# Tuning a nanobody against a YheE family protein

The target is a YheE family protein from Bacillales, and the sequence used here may represent just one domain of it. The site the nanobody addresses combines a helical stretch with neighbouring strands and a short loop.

Target sequence: MLTHFQWKNLYSDKGLPGWNVSFYYQKQLYRAIYHPNGTIEWTGNKPLYEEEESLKGSIHELMLYHVYDDK

Starting nanobody (VHH, 119 residues): QVQLQESGGGLVQAGGSLRLSCAASGYTGGINYTGWYRQAPGKEREFVAAIVFDGSTYYADSVKGRFTISRDNAKNTVYLQMNSLKPEDTAVYYCAALSSEGSELRAYWGQGTQVTVSS

Residues are numbered sequentially along each chain, not by an antibody scheme. All structures and effects on binding are computed rather than measured.

In the starting model, the nanobody's first two binding loops, CDR1 and CDR2, sit by the target's Pro36–Asn37 loop and helical His60. CDR3 and several framework residues cover a hydrophobic surface that includes target Trp19, Tyr34, Leu64 and Val67. Each candidate is made from, and compared with, the best design so far, called the parent. All mutations are in the nanobody.

Candidate 1. The mutation p.Arg106Ala removes a long, positively charged CDR3 side chain that only grazes target Val67. It is predicted to weaken binding greatly. The model cannot place this variant reliably, and so faint a contact does not explain the loss. The arginine may support the loop's shape or complement the target's acidic tail.

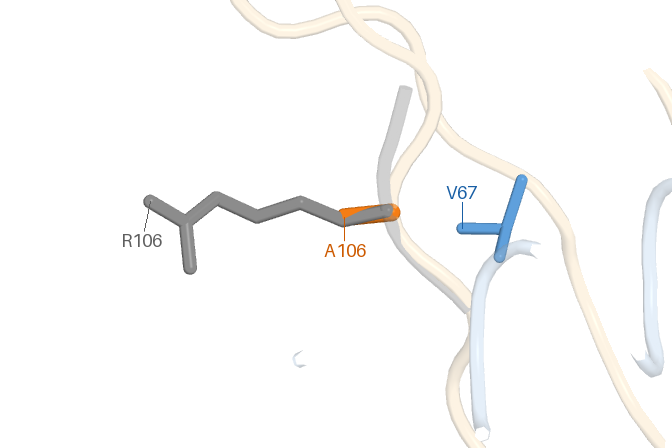
p.Arg106Ala overlaid on the parent's pose near target Val67, with the old side chain gray, the new one orange and target residues blue. Each close-up shows one of several predicted models, with close polar atoms joined by dashes; the description keeps to bonds found in a majority of the models.

Candidate 2. In p.Ser99Ala/p.Arg106Ala, the same change beside target Val67 is joined by one at CDR3 Ser99, which has no consistent target contact. The pair scores far below the parent, with no dependable binding geometry. Losing Arg106 is enough for a large drop, and alanine at 99 does not rescue it.

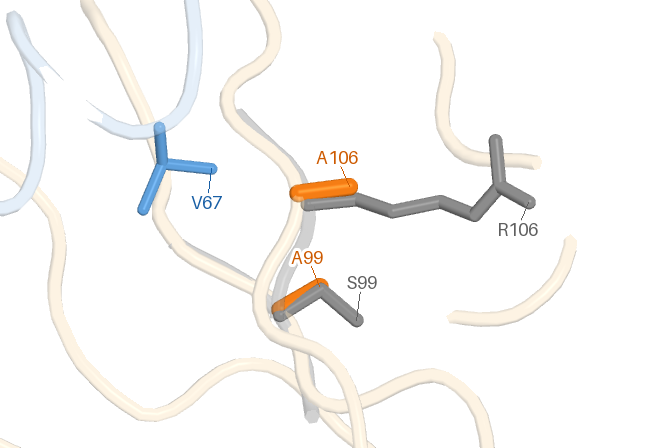
p.Ser99Ala/p.Arg106Ala overlaid on the parent's pose, with target Val67.

Candidate 3. Next, p.Tyr33His/p.Ser100Lys alters a CDR1 tyrosine resting on target His60 and a CDR3 serine against target Pro36. This candidate is predicted to bind far worse, and its contacts are uncertain. A smaller ring might cover His60 less well, or lysine might crowd the proline, but the effects cannot be separated.

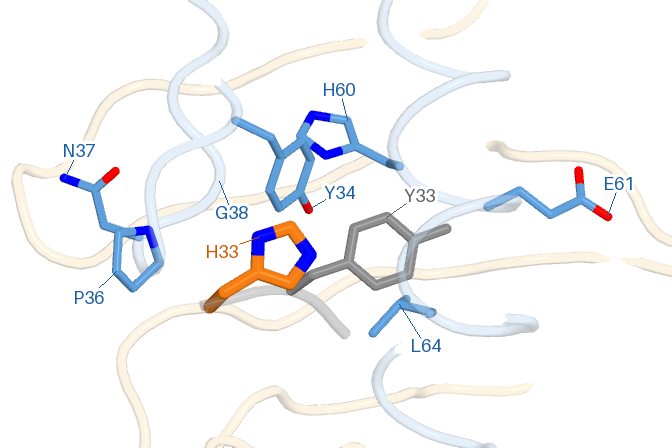
p.Tyr33His with nearby target residues, including His60, Glu61 and Leu64.

Candidate 4. CDR3 Leu105 nestles against target Trp19, Tyr34 and Val67, and p.Leu105Thr makes it shorter and more polar. The change is predicted to be very damaging. No reliable complex emerges, but threonine probably lacks the reach and nonpolar surface to bridge these aromatic rings and the helix.

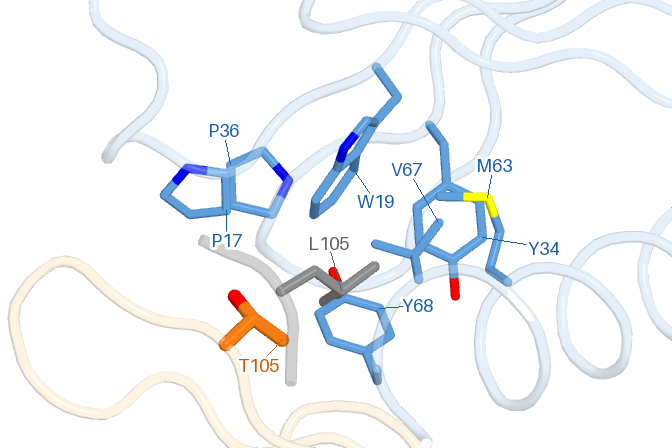
p.Leu105Thr among target residues including Trp19, Tyr34, Met63 and Val67.

Candidate 5. With p.Phe53Gly/p.Ser100Tyr, CDR2 gives up a ring lying against target Asn37, while CDR3 gains one where serine meets target Pro36. Together they are predicted to destabilize the complex severely, leaving its arrangement unclear. Lost packing, a more flexible CDR2 and crowding at the target loop could each contribute.

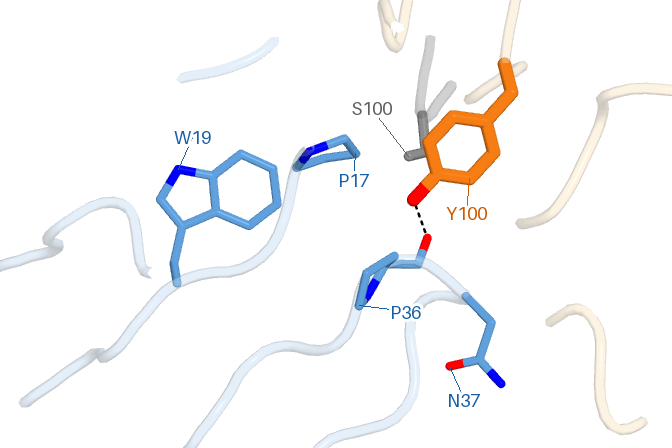
p.Ser100Tyr beside target Pro17, Trp19, Pro36 and Asn37.

Candidate 6. The mutation p.Val52His replaces a compact CDR2 residue that contacts target Gly38 and His60. It scores far below the parent. The new histidine cannot be positioned with confidence, though a larger, polar ring plausibly fits poorly between the target's strand and helix.

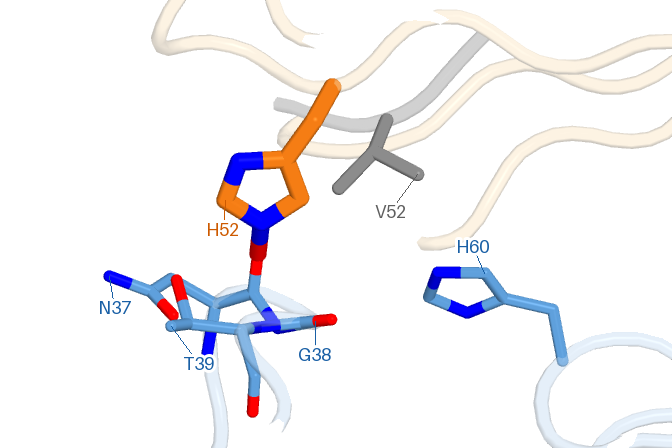
p.Val52His with target Asn37, Gly38, Thr39 and His60.

Candidate 7. Back in CDR3, p.Leu105Asp puts a negative charge where leucine meets target Trp19, Tyr34 and Val67. Predicted binding is much weaker, with no trustworthy pose to inspect. Taking a carboxylate out of water is costly, and, as with threonine, the likely problem is a short, polar side chain on a hydrophobic patch.

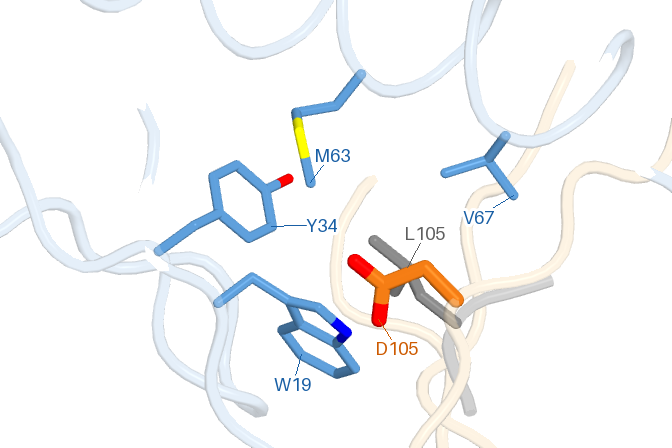
p.Leu105Asp superimposed on the parent's pose, with target Trp19, Tyr34, Met63 and Val67.

Candidate 8. The pair p.Ala97Leu/p.Leu105Tyr enlarges two CDR3 residues: Ala97, which skims target Leu64, and Leu105, on the patch around target Trp19. The candidate is predicted to bind far worse, and its placement is unresolved. Tyrosine may be the wrong shape for the patch, but the added bulk at 97 could also be responsible.

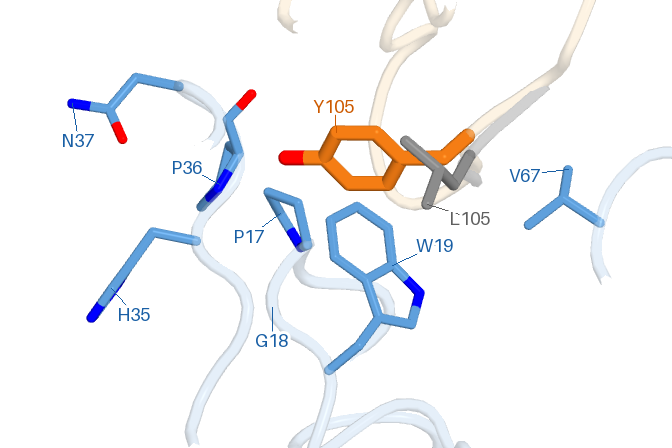
p.Leu105Tyr superimposed on the parent's pose, near target residues including Trp19, His35, Pro36 and Val67.

Candidate 9. Here p.Ser100Tyr appears alone, replacing the small CDR3 residue against target Pro36. It is predicted to weaken binding sharply. Without a reliable structure, crowding by the ring remains an inference. The result does show that the drop in candidate 5 need not involve nanobody Phe53.

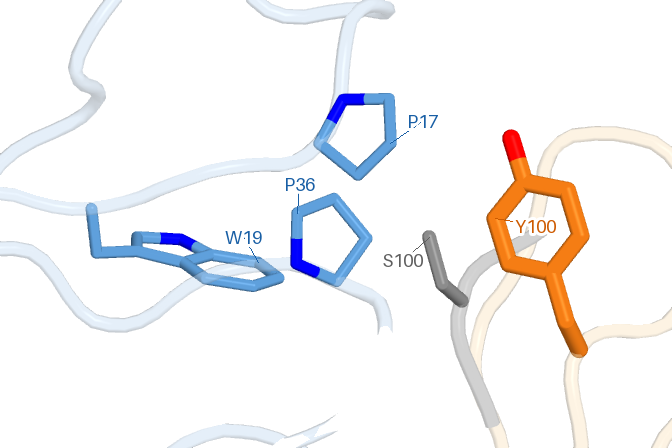
p.Ser100Tyr next to target Pro17, Trp19 and Pro36.

Candidate 10. Both mutations in p.Ser103Thr/p.Ala107Tyr lie in CDR3. Ser103 hydrogen-bonds through its backbone to target Asn9 and touches target Gly15 and Leu16, while Ala107 lies against target Val67 and Tyr68. The combination scores far below the parent and yields no convincing pose. Tyrosine may be too large for the end of the helix, or branched threonine may distort the loop.

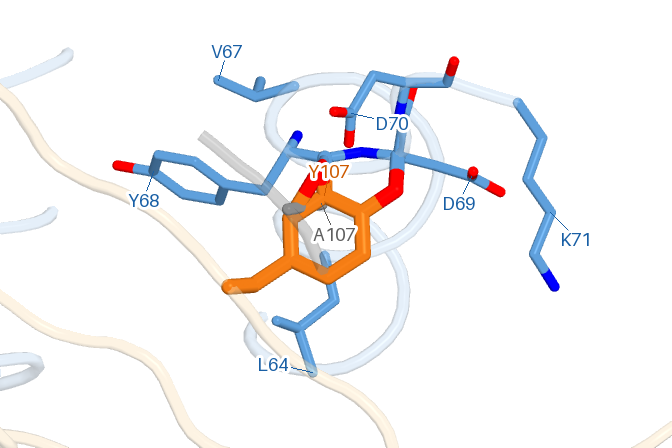
p.Ala107Tyr with target residues including Leu64, Val67 and Tyr68.

Candidate 11. CDR2 Tyr58 lies along target Glu53, Lys56, Gly57 and His60, and p.Leu58 is the residue left by the mutation p.Tyr58Leu. The swap is predicted to be tolerated, scoring about level with the parent, which is retained. Leucine keeps only the Glu53 contact, and nanobody Leu98 loses its packing against target Val67. The ring's broad footprint apparently adds little in this parent.

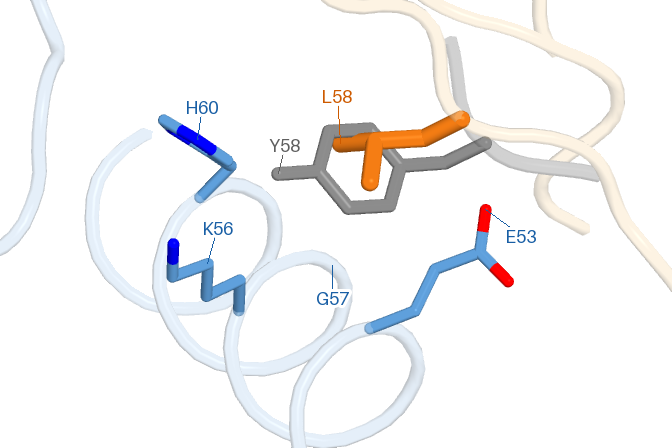
p.Tyr58Leu alongside target Glu53, Lys56, Gly57 and His60.

Candidate 12. In p.Tyr33Gln/p.Ala96Phe, glutamine replaces the CDR1 ring on target His60, and phenylalanine replaces the CDR3 alanine on target Leu64. The pair is predicted to bind worse. Its contacts cannot be assigned reliably, so lost aromatic packing and excess bulk against the helix are both possible causes.

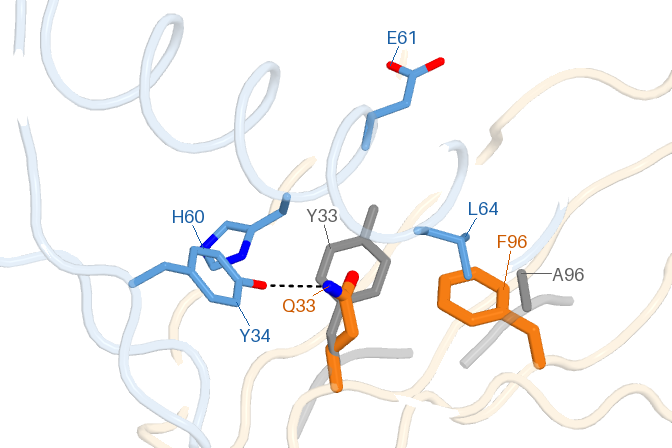
p.Tyr33Gln/p.Ala96Phe with target Tyr34, His60, Glu61 and Leu64.

Candidate 13. Two tryptophans arrive with p.Asn32Trp/p.Leu98Trp. CDR1 Asn32 hydrogen-bonds to the backbone of target Pro36 and lies along Pro36, Asn37 and Gly38, while CDR3 Leu98 contacts target Met63, Leu64 and Val67. The change is predicted to be highly damaging, and no clear binding mode results. Either large ring might exceed the available space.

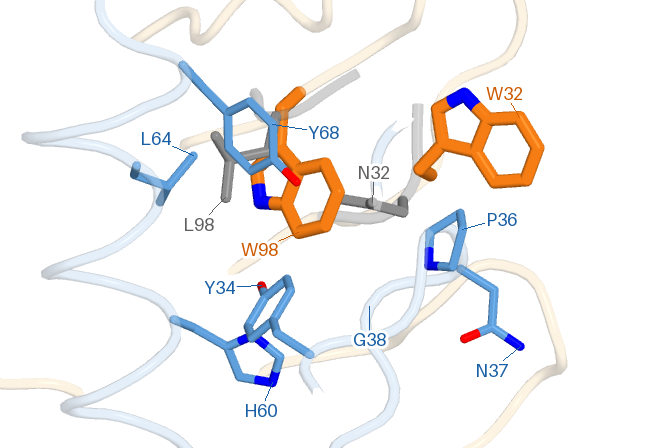
p.Asn32Trp/p.Leu98Trp amid target residues including Tyr34, Pro36, His60 and Leu64.

Candidate 14. The mutation p.Asn32Ile trades the CDR1 amide, with its hydrogen bond to the target's Pro36 backbone, for a branched hydrocarbon. It is predicted to strengthen binding, and this candidate becomes the parent. Ile32 rests against target Tyr34 and Pro36, and nanobody Leu98 now reaches Tyr34 too. Meanwhile, nanobody Val52, Asp54 and Tyr58 lose their packing against target Gly38, Thr39 and Glu53, respectively. Better hydrophobic cover around Tyr34 seems to outweigh these losses and the missing hydrogen bond.

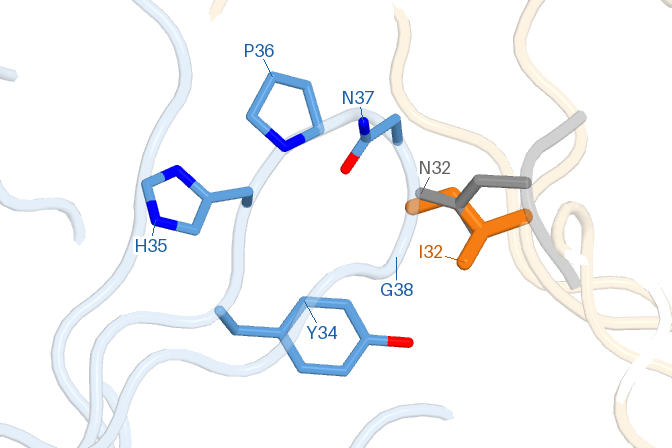
p.Asn32Ile beside the target segment from Tyr34 to Gly38.

Candidate 15. With Ile32 in place, p.Ser56Phe/p.Glu104Val changes a CDR2 serine that just brushes target Glu53 and a CDR3 glutamate in glancing contact with target Trp19. The pair is predicted to be advantageous, and both mutations join the parent. Phe56 now lies against Glu53, while Val104 still hardly meets Trp19. Hydrogen bonds also appear from framework Tyr37 to target Glu61 and from nanobody Tyr58 to the target's Glu53 backbone. The new ring may help seat the nanobody along the helix, although removing a negative charge near an acidic target could also help.

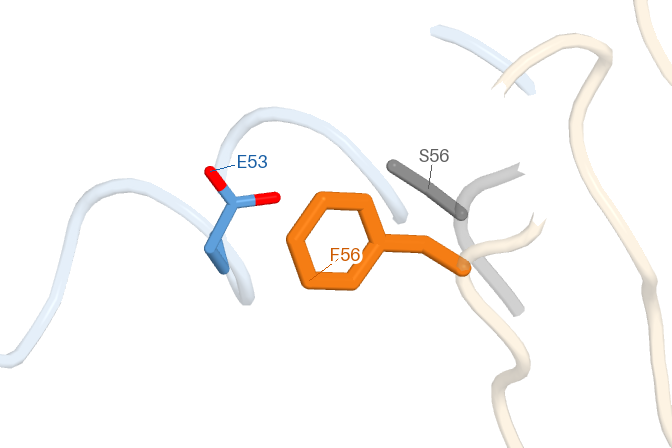
p.Ser56Phe with target Glu53.

Candidate 16. In this parent, CDR2 Val52 leans on target His60, and p.Val52Ser makes it smaller and polar. The candidate scores below the parent and is set aside. Serine scarcely reaches His60, and the hydrogen bonds gained in candidate 15 disappear, though nanobody Ile32 picks up a contact with target Asn37. Taken with the histidine result, this suggests that position 52 suits a compact, nonpolar side chain.

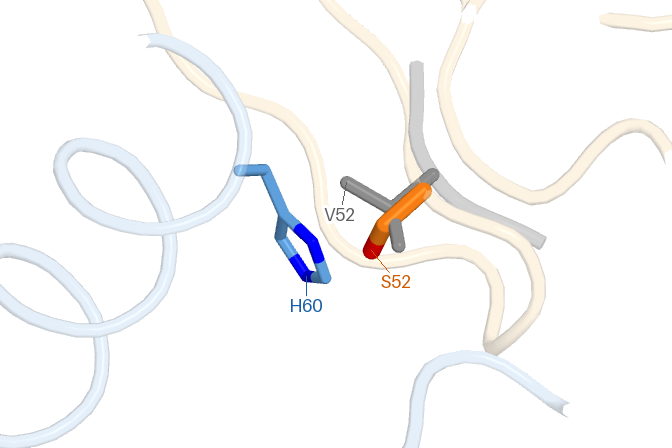
p.Val52Ser with target His60.

Candidate 17. The pair p.Tyr58Trp/p.Ala96Phe enlarges CDR2 Tyr58, now hydrogen-bonded to the target backbone at Glu53 and Gly57, and CDR3 Ala96, against target Leu64. It is predicted to destabilize the complex greatly, and the new contacts cannot be established. Tryptophan lacks tyrosine's hydroxyl, but so does the leucine tolerated in an earlier parent. Phe96 also features in candidate 12, which makes crowding there plausible without isolating it.

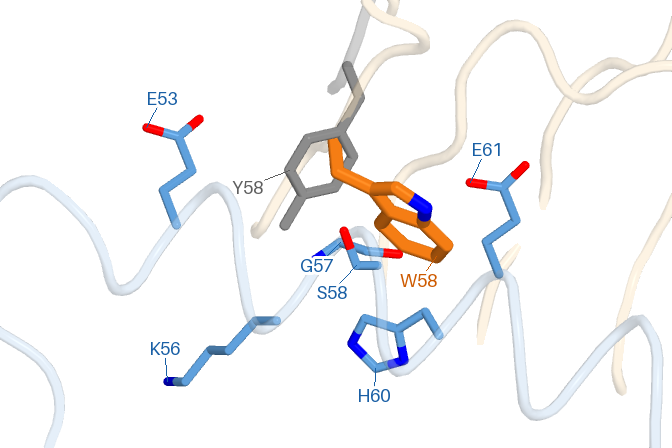
p.Tyr58Trp along the target helix, including Glu53, Gly57 and His60.

The best design overall is candidate 15, carrying p.Asn32Ile/p.Ser56Phe/p.Glu104Val. It is predicted to bind far better than the start, with moderate confidence in the modelled interface.

Final nanobody: QVQLQESGGGLVQAGGSLRLSCAASGYTGGIIYTGWYRQAPGKEREFVAAIVFDGFTYYADSVKGRFTISRDNAKNTVYLQMNSLKPEDTAVYYCAALSSEGSVLRAYWGQGTQVTVSS

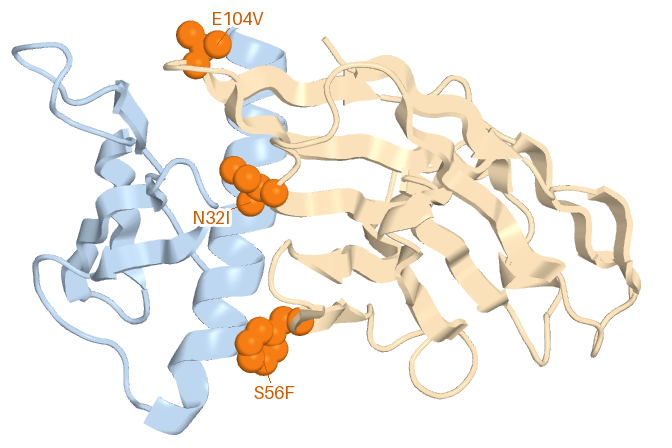
The whole final complex, with the target pale blue, the nanobody pale orange and side chains that differ from the start as orange spheres.

Against this target, the predictions favor closely fitted hydrophobic cover. Nanobody Ile32, Leu98 and Leu105 converge on target Tyr34, with Leu98 extending to the helix and Leu105 bridging target Trp19 and Val67. Medium-sized aliphatic side chains appear to suit this area, with the clearest evidence at 32 and 105. Nanobody Ala96, Ala107 and framework Trp109 cover the adjoining helical surface from target Leu64 to Tyr68.

Along the rest of the helix, the favored design keeps a compact valine at 52 and a tyrosine at 33 against target His60, with hydrogen bonds from nanobody Tyr37 and Tyr58, although leucine is tolerated at 58 in the starting design. Phe56 and Val104 are supported only as a pair. At the target loop, nanobody Phe53 covers Asn37, and the small Ser100 hydrogen-bonds to the target's Pro36 backbone.

The predictions argue against polar replacements at nanobody positions 52 and 105, a bulky ring at 100, and trimming Arg106 to alanine, however little it touches the target. Large aromatics at 96, 98 and 107 also look risky, though that evidence comes only from paired mutations.